Notebook: nanobody variants against a bacterial nucleotidyltransferase

The target is a nucleotidyltransferase from a Bacteroidota bacterium, possibly a single domain of it.

Target sequence: MNKYILNTLLEELPHLRQKFNVEELGIFGSGLNVPLDKANDLDFFIKFKRPVGLKYFELIDYLEKIFNKKVDVITPEGLKSIKNKTIKDNISNSILYVN

Starting nanobody, the first template: EVQLQASGGGLVQAGGSLRLSCAASRSDLDFIREGWYRQAPGKQRELVASINIDGFKYYPDSVKGRFAISRDNAENTVYLQMNSLKPEDTAVYYCNTRLILSGEFWGQGTQVTVSS

Folding the sequences together gives this model.
Amino acid sequence: MNKYILNTLLEELPHLRQKFNVEELGIFGSGLNVPLDKANDLDFFIKFKRPVGLKYFELIDYLEKIFNKKVDVITPEGLKSIKNKTIKDNISNSILYVN
Amino acid sequence: EVQLQASGGGLVQAGGSLRLSCAASRSDLDFIREGWYRQAPGKQRELVASINIDGFKYYPDSVKGRFAISRDNAENTVYLQMNSLKPEDTAVYYCNTRLILSGEFWGQGTQVTVSS
Repeated sequence: MNKYILNTLLEELPHLRQKFNVEELGIFGSGLNVPLDKANDLDFFIKFKRPVGLKYFELIDYLEKIFNKKVDVITPEGLKSIKNKTIKDNISNSILYVN
Repeated sequence: EVQLQASGGGLVQAGGSLRLSCAASRSDLDFIREGWYRQAPGKQRELVASINIDGFKYYPDSVKGRFAISRDNAENTVYLQMNSLKPEDTAVYYCNTRLILSGEFWGQGTQVTVSS
């Protein structure tokens, strides 16, 4: 597990909660198990306190600047709409939540 | 591997409209985010429209109100409706799809030329 990513997110949580209305934040995909310099993309699961609209894309830009990597964000609604059940189940069962 | 095919470019007079299409080679794809980018000679590639899996859409100020992105899920095709075109919109336009856990894929460019 990449402790740099986890520690950075823990440090950023208050700002993410306040500015971007983040309620829950998790990591999945390759960011869990490979060094940051070897990960192509970082994958986050994010639940927002209320509909986020344009802040969704601002949040992606913010996270990409922090980690200098491409960032994907999926919401609970996005997760539910995944058509491939194997992918949906793998993500649902692998999310590492940041408290 | 996903292949994206962009089409619909061409020559149009200022004030005119064009509709770009980007068709994916596979059906039943789970995208996280799709977009249209453009690159004019001597400039960096820039995002002009994005749509995510939740249906949220983004446009930079330079095209907001003139461009509209949409997706046809049955055809696995993303569209860019470009209205009120200006000579400054002249560029090669590229479509892009980011698939869940599978990375990013780019279409071939399609030239849009707006004459004054």

No nanobody described here has been made or tested; the structures are computed and the binding effects are predictions. Residues are numbered sequentially along each chain shown.

1. The first variant carries two replacements, I32M in CDR1 and R98D in CDR3. In the template, binder I32 rests against target D72 and I74 on neighboring strands, while binder R98 forms salt bridges with target D41 and D72 and lies along K70. The variant is predicted to bind more tightly, and it becomes the template. The contacts do not explain this. M32 keeps only D72, and D98 puts a negative charge beside two target aspartates. Binder L101 also loses target F28 and I91, though binder I53 gains I74 and D54 gains a hydrogen bond to the backbone of T75. Neither replacement can be credited alone.

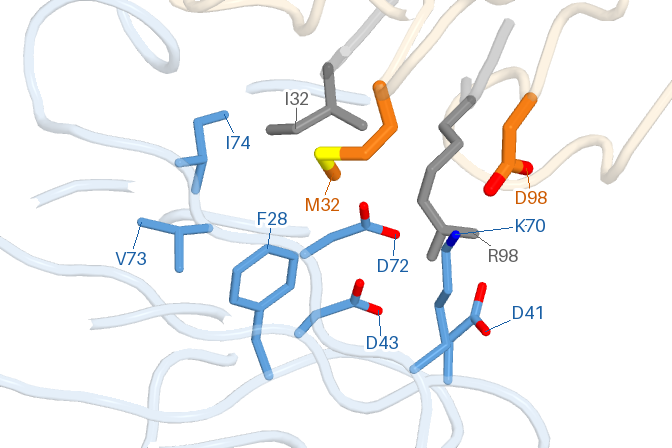
Close-up of I32M and R98D, with the old side chains in gray, the new ones in orange and target residues, including D41, K70, D72 and I74, in blue. In every panel, a dashed line is a polar contact in that particular model; the text goes by what most predictions agree on, which may be fewer bonds.

2. Two CDR2 replacements come next, K57T and Y58R. Binder K57 only grazes target F57, a helix residue, and Y58 lies against the same phenylalanine. Predicted binding is about level with the template, which stays in place. T57 grazes F57 just as K57 did. R58 keeps its contact with F57 and adds a salt bridge to target D61, one helical turn along. An arginine suits a site that offers both an aromatic ring and an acid, but here the added salt bridge brings no predicted gain, and the contacts do not show why.

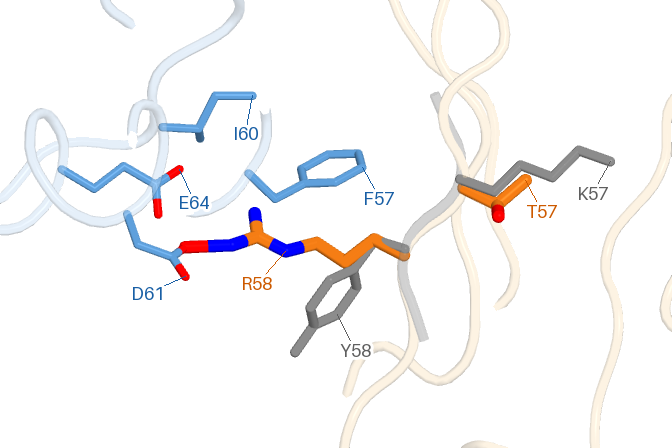
Close-up of K57T and Y58R, with target F57, I60, D61 and E64.

3. K57T is tried again, now with D98R, which restores the arginine of the starting design in CDR3. In the template, D98 sits close to target D41 and D72, like charge facing like charge, and K57 still only grazes F57. This pair is predicted to strengthen binding, and both replacements are carried forward. R98 now forms salt bridges with target D41, D43 and D72, and binder L101 regains F28 and I91. The likely reason is charge: a positive side chain suits this acidic patch. T57 changes no contact of its own, though its share in the gain is not isolated.

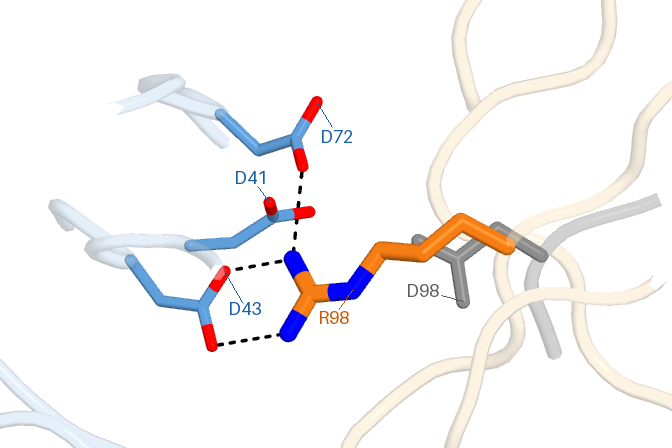
Close-up of D98R, with target D41, D43 and D72.

4. This variant combines R33K in CDR1 with E104Y in CDR3. Binder R33 forms salt bridges with target D41 and D72 but also sits near the positive charge of K70; E104 has no steady contact with the target. The predicted strength barely moves, and the template is kept. K33 holds the salt bridge to D72 and loses the one to D41, while Y104 reaches D41 with a hydrogen bond. The new tyrosine contact may make up for what the lysine gives away, although the two effects are not separated.

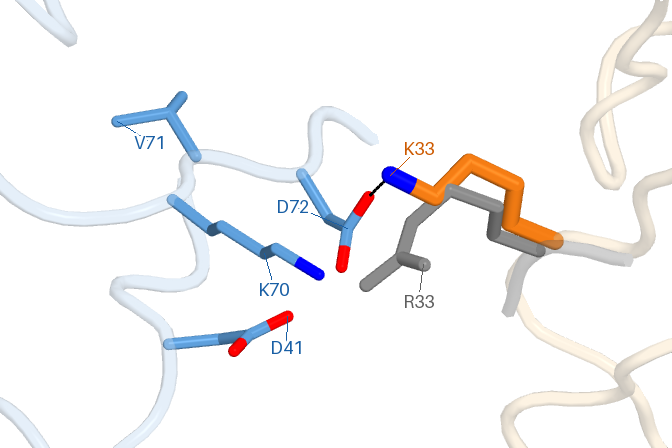
Close-up of R33K, with target D41, K70, V71 and D72.

5. Here D30F in CDR1 is paired with F56S in CDR2. The side chain of binder D30 hydrogen-bonds to the backbone of target K83 and N84, in a loop, and rests against I82 and K83. Binder F56 covers target V52, Y56 and F57. The variant is predicted to bind far more weakly, so the template stands. The model no longer settles on a reliable placement, which leaves no new contacts to read. A phenylalanine side chain cannot form the hydrogen bonds of D30, and serine is too small to cover what F56 covers; either loss could contribute.

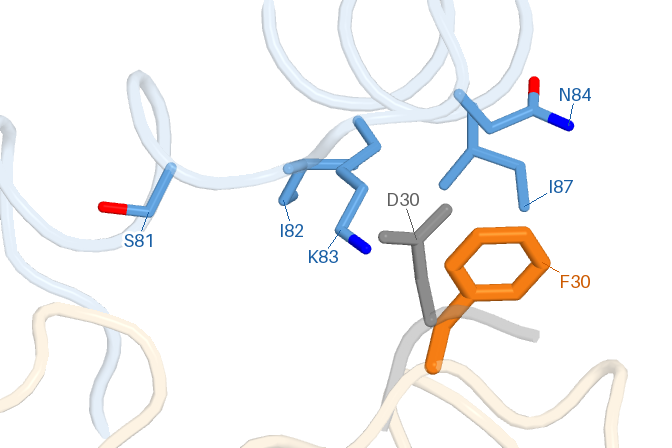
Close-up of D30F, with target S81, I82, K83, N84 and I87.

6. The replacements are M32I in CDR1 and N52T in CDR2. In the template, binder M32 touches target F28 and D72, and N52 hydrogen-bonds to the helix residue Y56. The pair is predicted to weaken binding, and neither replacement is kept. I32 holds D72 but no longer reaches F28. T52 rests against target Y56 and F57 without the hydrogen bond. Binder R98 also loses its salt bridge to D43, while the backbone of binder S27 gains a hydrogen bond to K83. The shorter reach of isoleucine and the missing polar contact both fit the result, and the variant cannot divide the blame.

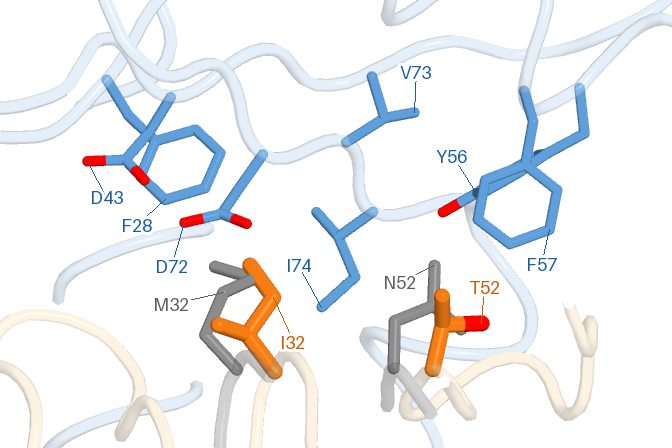
Close-up of M32I and N52T, with target F28, D43, Y56, F57, D72, V73 and I74.

7. D30H in CDR1 is joined by D54G in CDR2. Binder D30 makes the loop contacts described above. Binder D54 hydrogen-bonds through its side chain to target T75 and to the backbone of T75 and G78, where a loop meets a helix. Predicted binding drops sharply, and the template is unchanged. Again the model gives no placement to trust. Glycine has no side chain with which to replace the hydrogen bonds of D54, a plausible part of the loss, but the effect of H30 is mixed in with it.

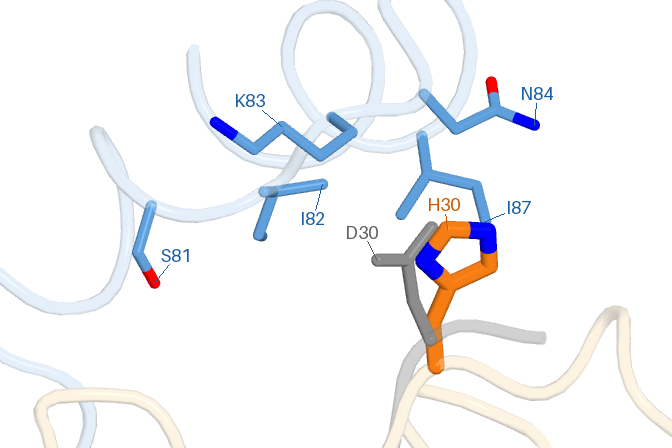
Close-up of D30H, with target S81, I82, K83, N84 and I87.

8. The next pair is L29W in CDR1 and T57I in CDR2. Binder L29 meets the target through its own backbone, which hydrogen-bonds to K83; T57 only grazes F57. The variant is predicted to bind about as well as the template, which remains. W29 has just a slight contact with K83 and no hydrogen bond, and I57 grazes F57 as before. Both side chains lie at the margin of the interface, which probably explains why their size matters so little.

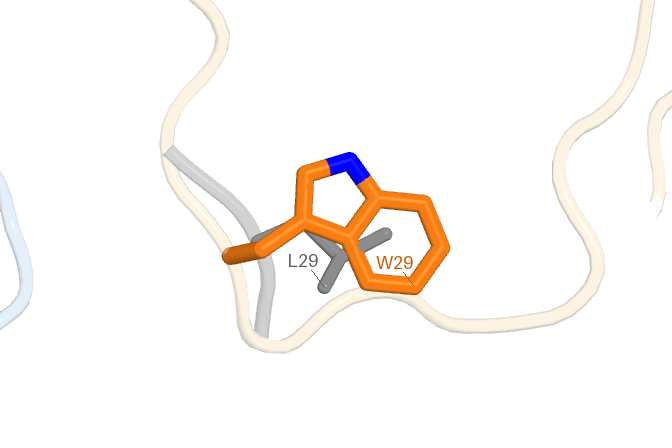
Close-up of L29W, with no target residue close enough to be drawn.

9. Y58R returns, this time with G103P in CDR3. Binder Y58 lies against target F57, and G103 has no steady contact. The variant is predicted to bind more tightly than the template and replaces it. R58 keeps F57 and forms a salt bridge with target D61, binder N52 now also rests against Y56, and P103 still touches nothing steadily. The opposite charges of R58 and D61 are a reasonable source of the gain. Yet the same arginine brought no gain in variant 2, on an earlier template, so a contribution from P103 or from the changed surroundings remains open.

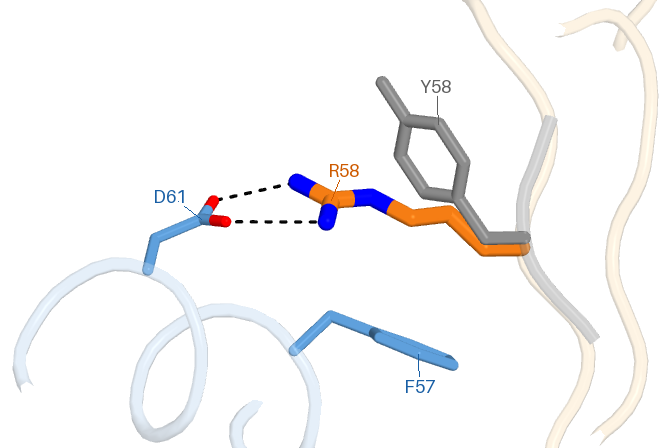
Close-up of Y58R, with target F57 and D61.

10. Two neighboring CDR2 positions change, S50F and N52E. Binder S50 has no steady target contact, while N52 hydrogen-bonds to target Y56 and rests against it. A large loss of binding is predicted, and the template holds. The model finds no dependable placement for this variant. Phenylalanine is much bulkier than serine, so crowding is one possible cause; the negative charge of E52 is another, and the two are not tested apart.

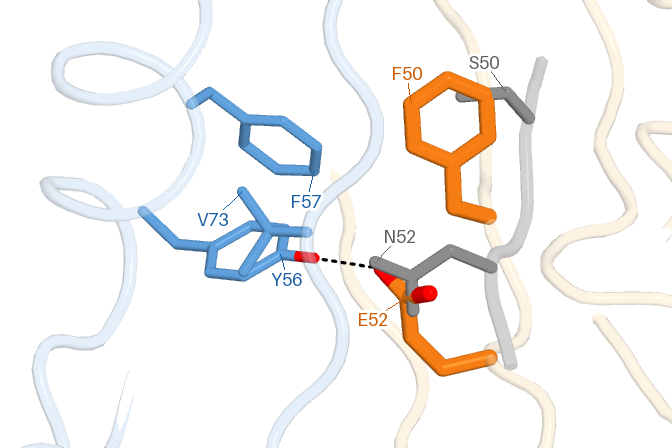
Close-up of S50F and N52E, with target Y56, F57 and V73.

11. M32F in CDR1 comes with L101G in CDR3. Binder M32 touches target F28, D72 and I74, and L101 sits between F28 and the helix residue I91. The variant is predicted to bind more weakly and is set aside. F32 keeps all three contacts and adds D43 and V73, whereas G101 touches nothing steadily. The lost leucine side chain is therefore the likelier cause, though a hidden cost of F32 cannot be excluded.

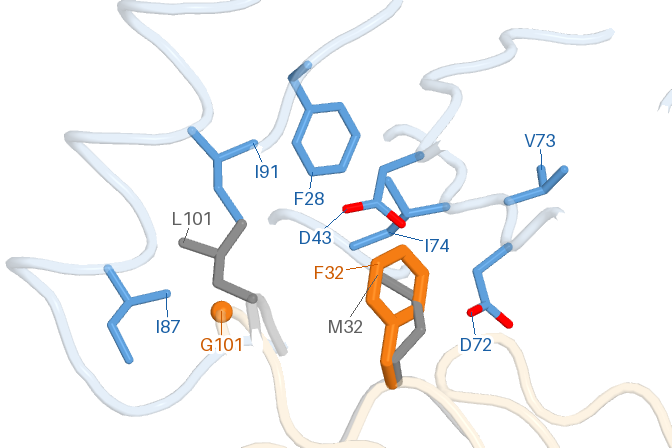
Close-up of M32F and L101G, with target F28, D43, D72, V73, I74, I87 and I91.

12. S27T in CDR1 and T57V in CDR2 are both small replacements. Binder S27 has no steady contact, and T57 grazes target F57. No real change in binding is predicted, and the template stays. T27 still makes no steady contact, V57 grazes F57, and binder N52 no longer rests against Y56. Similar size at two marginal positions is probably why so little happens.

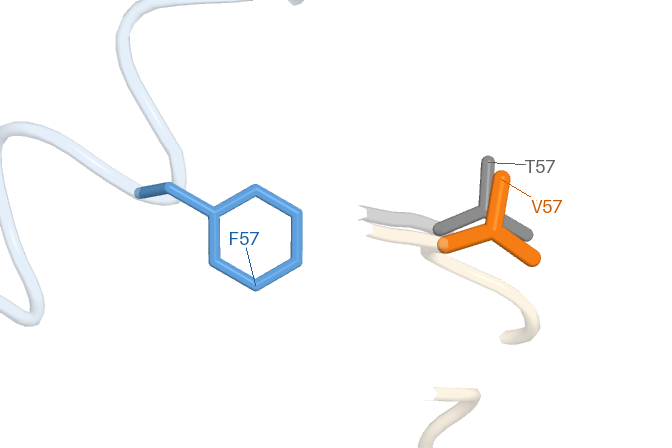
Close-up of T57V, with target F57.

13. This variant changes a charge at each end of the interface, with D30R in CDR1 and R98N in CDR3. Binder D30 hydrogen-bonds to the backbone of target K83 and N84; R98 forms salt bridges with D41, D43 and D72. The pair is predicted to bind far more weakly, leaving the template as it was. No trustworthy placement emerges. Asparagine carries no charge to pair with the three aspartates, and R30 brings a positive charge toward K83; either could matter.

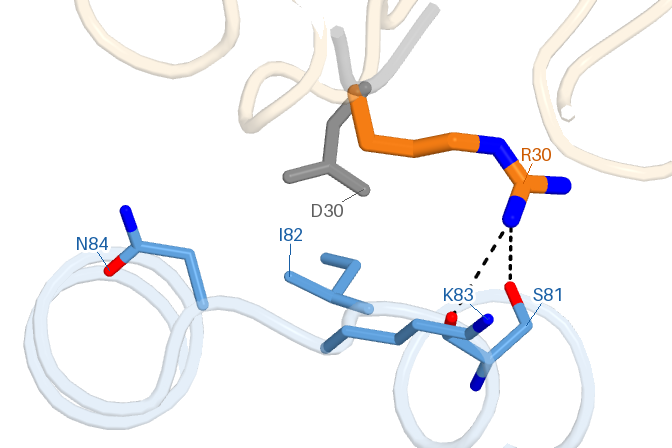
Close-up of D30R, with target S81, I82, K83 and N84.

14. D30Q in CDR1 is combined with N52W in CDR2. D30 has its hydrogen bonds to the target loop, and N52 has its hydrogen bond to Y56. Binding is predicted to weaken, and the template is retained. Q30 touches only I82, and the backbone hydrogen bond from binder L29 to K83 disappears as well. W52 spreads over target Y56 and F57 without a hydrogen bond. The extra aromatic contact apparently does not repay the polar contacts lost.

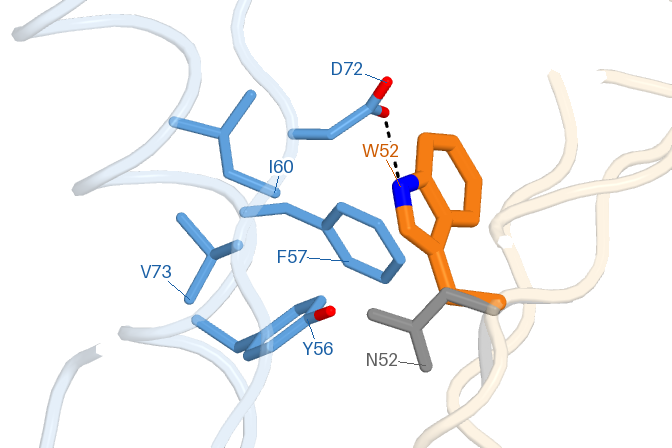
Close-up of N52W, with target Y56, F57, I60, D72 and V73.

15. Both replacements face the acidic strands: M32R in CDR1 and R98K in CDR3. Binder M32 touches target F28, D72 and I74, and R98 holds D41, D43 and D72 by salt bridges. The predicted loss is large, and the template does not change. R32 gains a salt bridge to D43 and a hydrogen bond to the backbone of D72, but K98 only skims D41 and D72. Lysine is shorter than arginine, and the new charge at position 32 seems unable to compensate, though the shares are not separated.

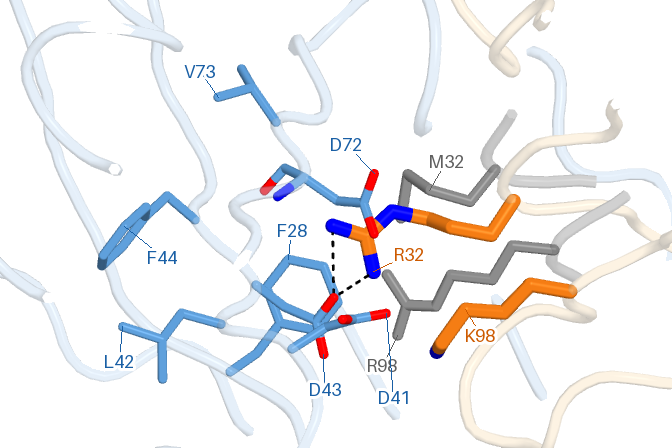
Close-up of M32R and R98K, with target F28, D41, L42, D43, F44, D72 and V73.

16. D30N in CDR1 is paired with D54M in CDR2. Binder D30 hydrogen-bonds to the backbone of K83 and N84, and D54 to T75 and to the backbone of T75 and G78. The variant is predicted to bind more weakly, and the template is kept. N30 retains the hydrogen bond to N84 but not the one to K83. M54 touches target Y56, I74, T75 and G78, yet forms no hydrogen bonds. Greasy contact seems a poor exchange for polar contact here, with the cost of N30 included in the result.

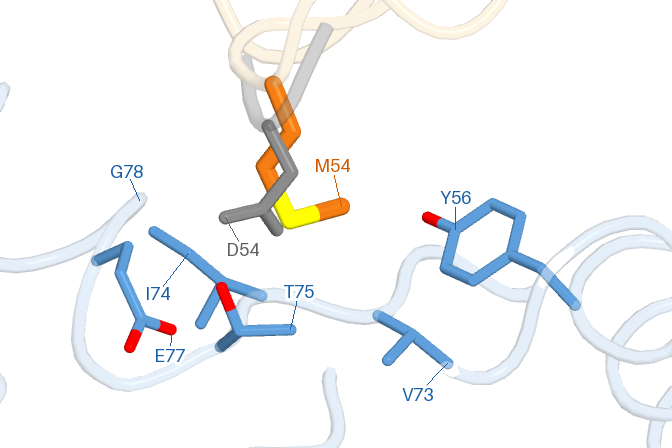
Close-up of D54M, with target Y56, V73, I74, T75, E77 and G78.

The best design is therefore the template set by variant 9. It differs from the starting nanobody by I32M, K57T, Y58R and G103P, and is predicted to bind far more tightly.

Best design: EVQLQASGGGLVQAGGSLRLSCAASRSDLDFMREGWYRQAPGKQRELVASINIDGFTRYPDSVKGRFAISRDNAENTVYLQMNSLKPEDTAVYYCNTRLILSPEFWGQGTQVTVSS

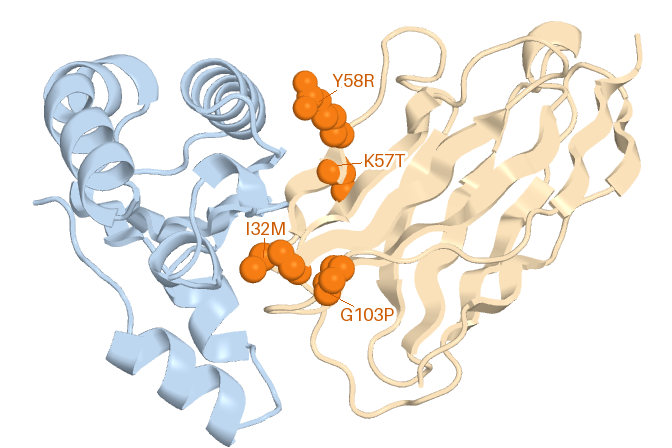
The whole complex, with the target in pale blue, the binder in pale orange and the side chains that differ from the start as orange spheres.

What this target wants, as far as the predictions go, is a binder that matches its charges and keeps its polar contacts. At position 98, they favor arginine facing target D41, D43 and D72; asparagine and lysine appear only in much weaker pairs, while aspartate's one gain came together with I32M. Position 33 tolerates arginine or lysine, at least beside Y104. At position 58, arginine can meet both F57 and D61, with a gain in one pairing and none in another.

Aspartate is favored at 30 and 54, where its side chain hydrogen-bonds to the target's loops. Every replacement tried at either position came in a weaker pair, including the close relatives N30 and Q30. Asparagine at 52 follows the same pattern, with threonine, glutamate and tryptophan all in weaker pairs.

Greasy side chains suit positions 32, 56 and 101, near target F28, F57 and I91 respectively. Methionine is the best supported choice at 32, while S56 and G101 are best avoided, though neither was tested alone. Positions 27, 29 and 57 accept the changes tried and offer little to gain. The broader caution is that added contact, whether from W52, M54 or R32, did not make up for lost hydrogen bonds or salt bridges in these predictions.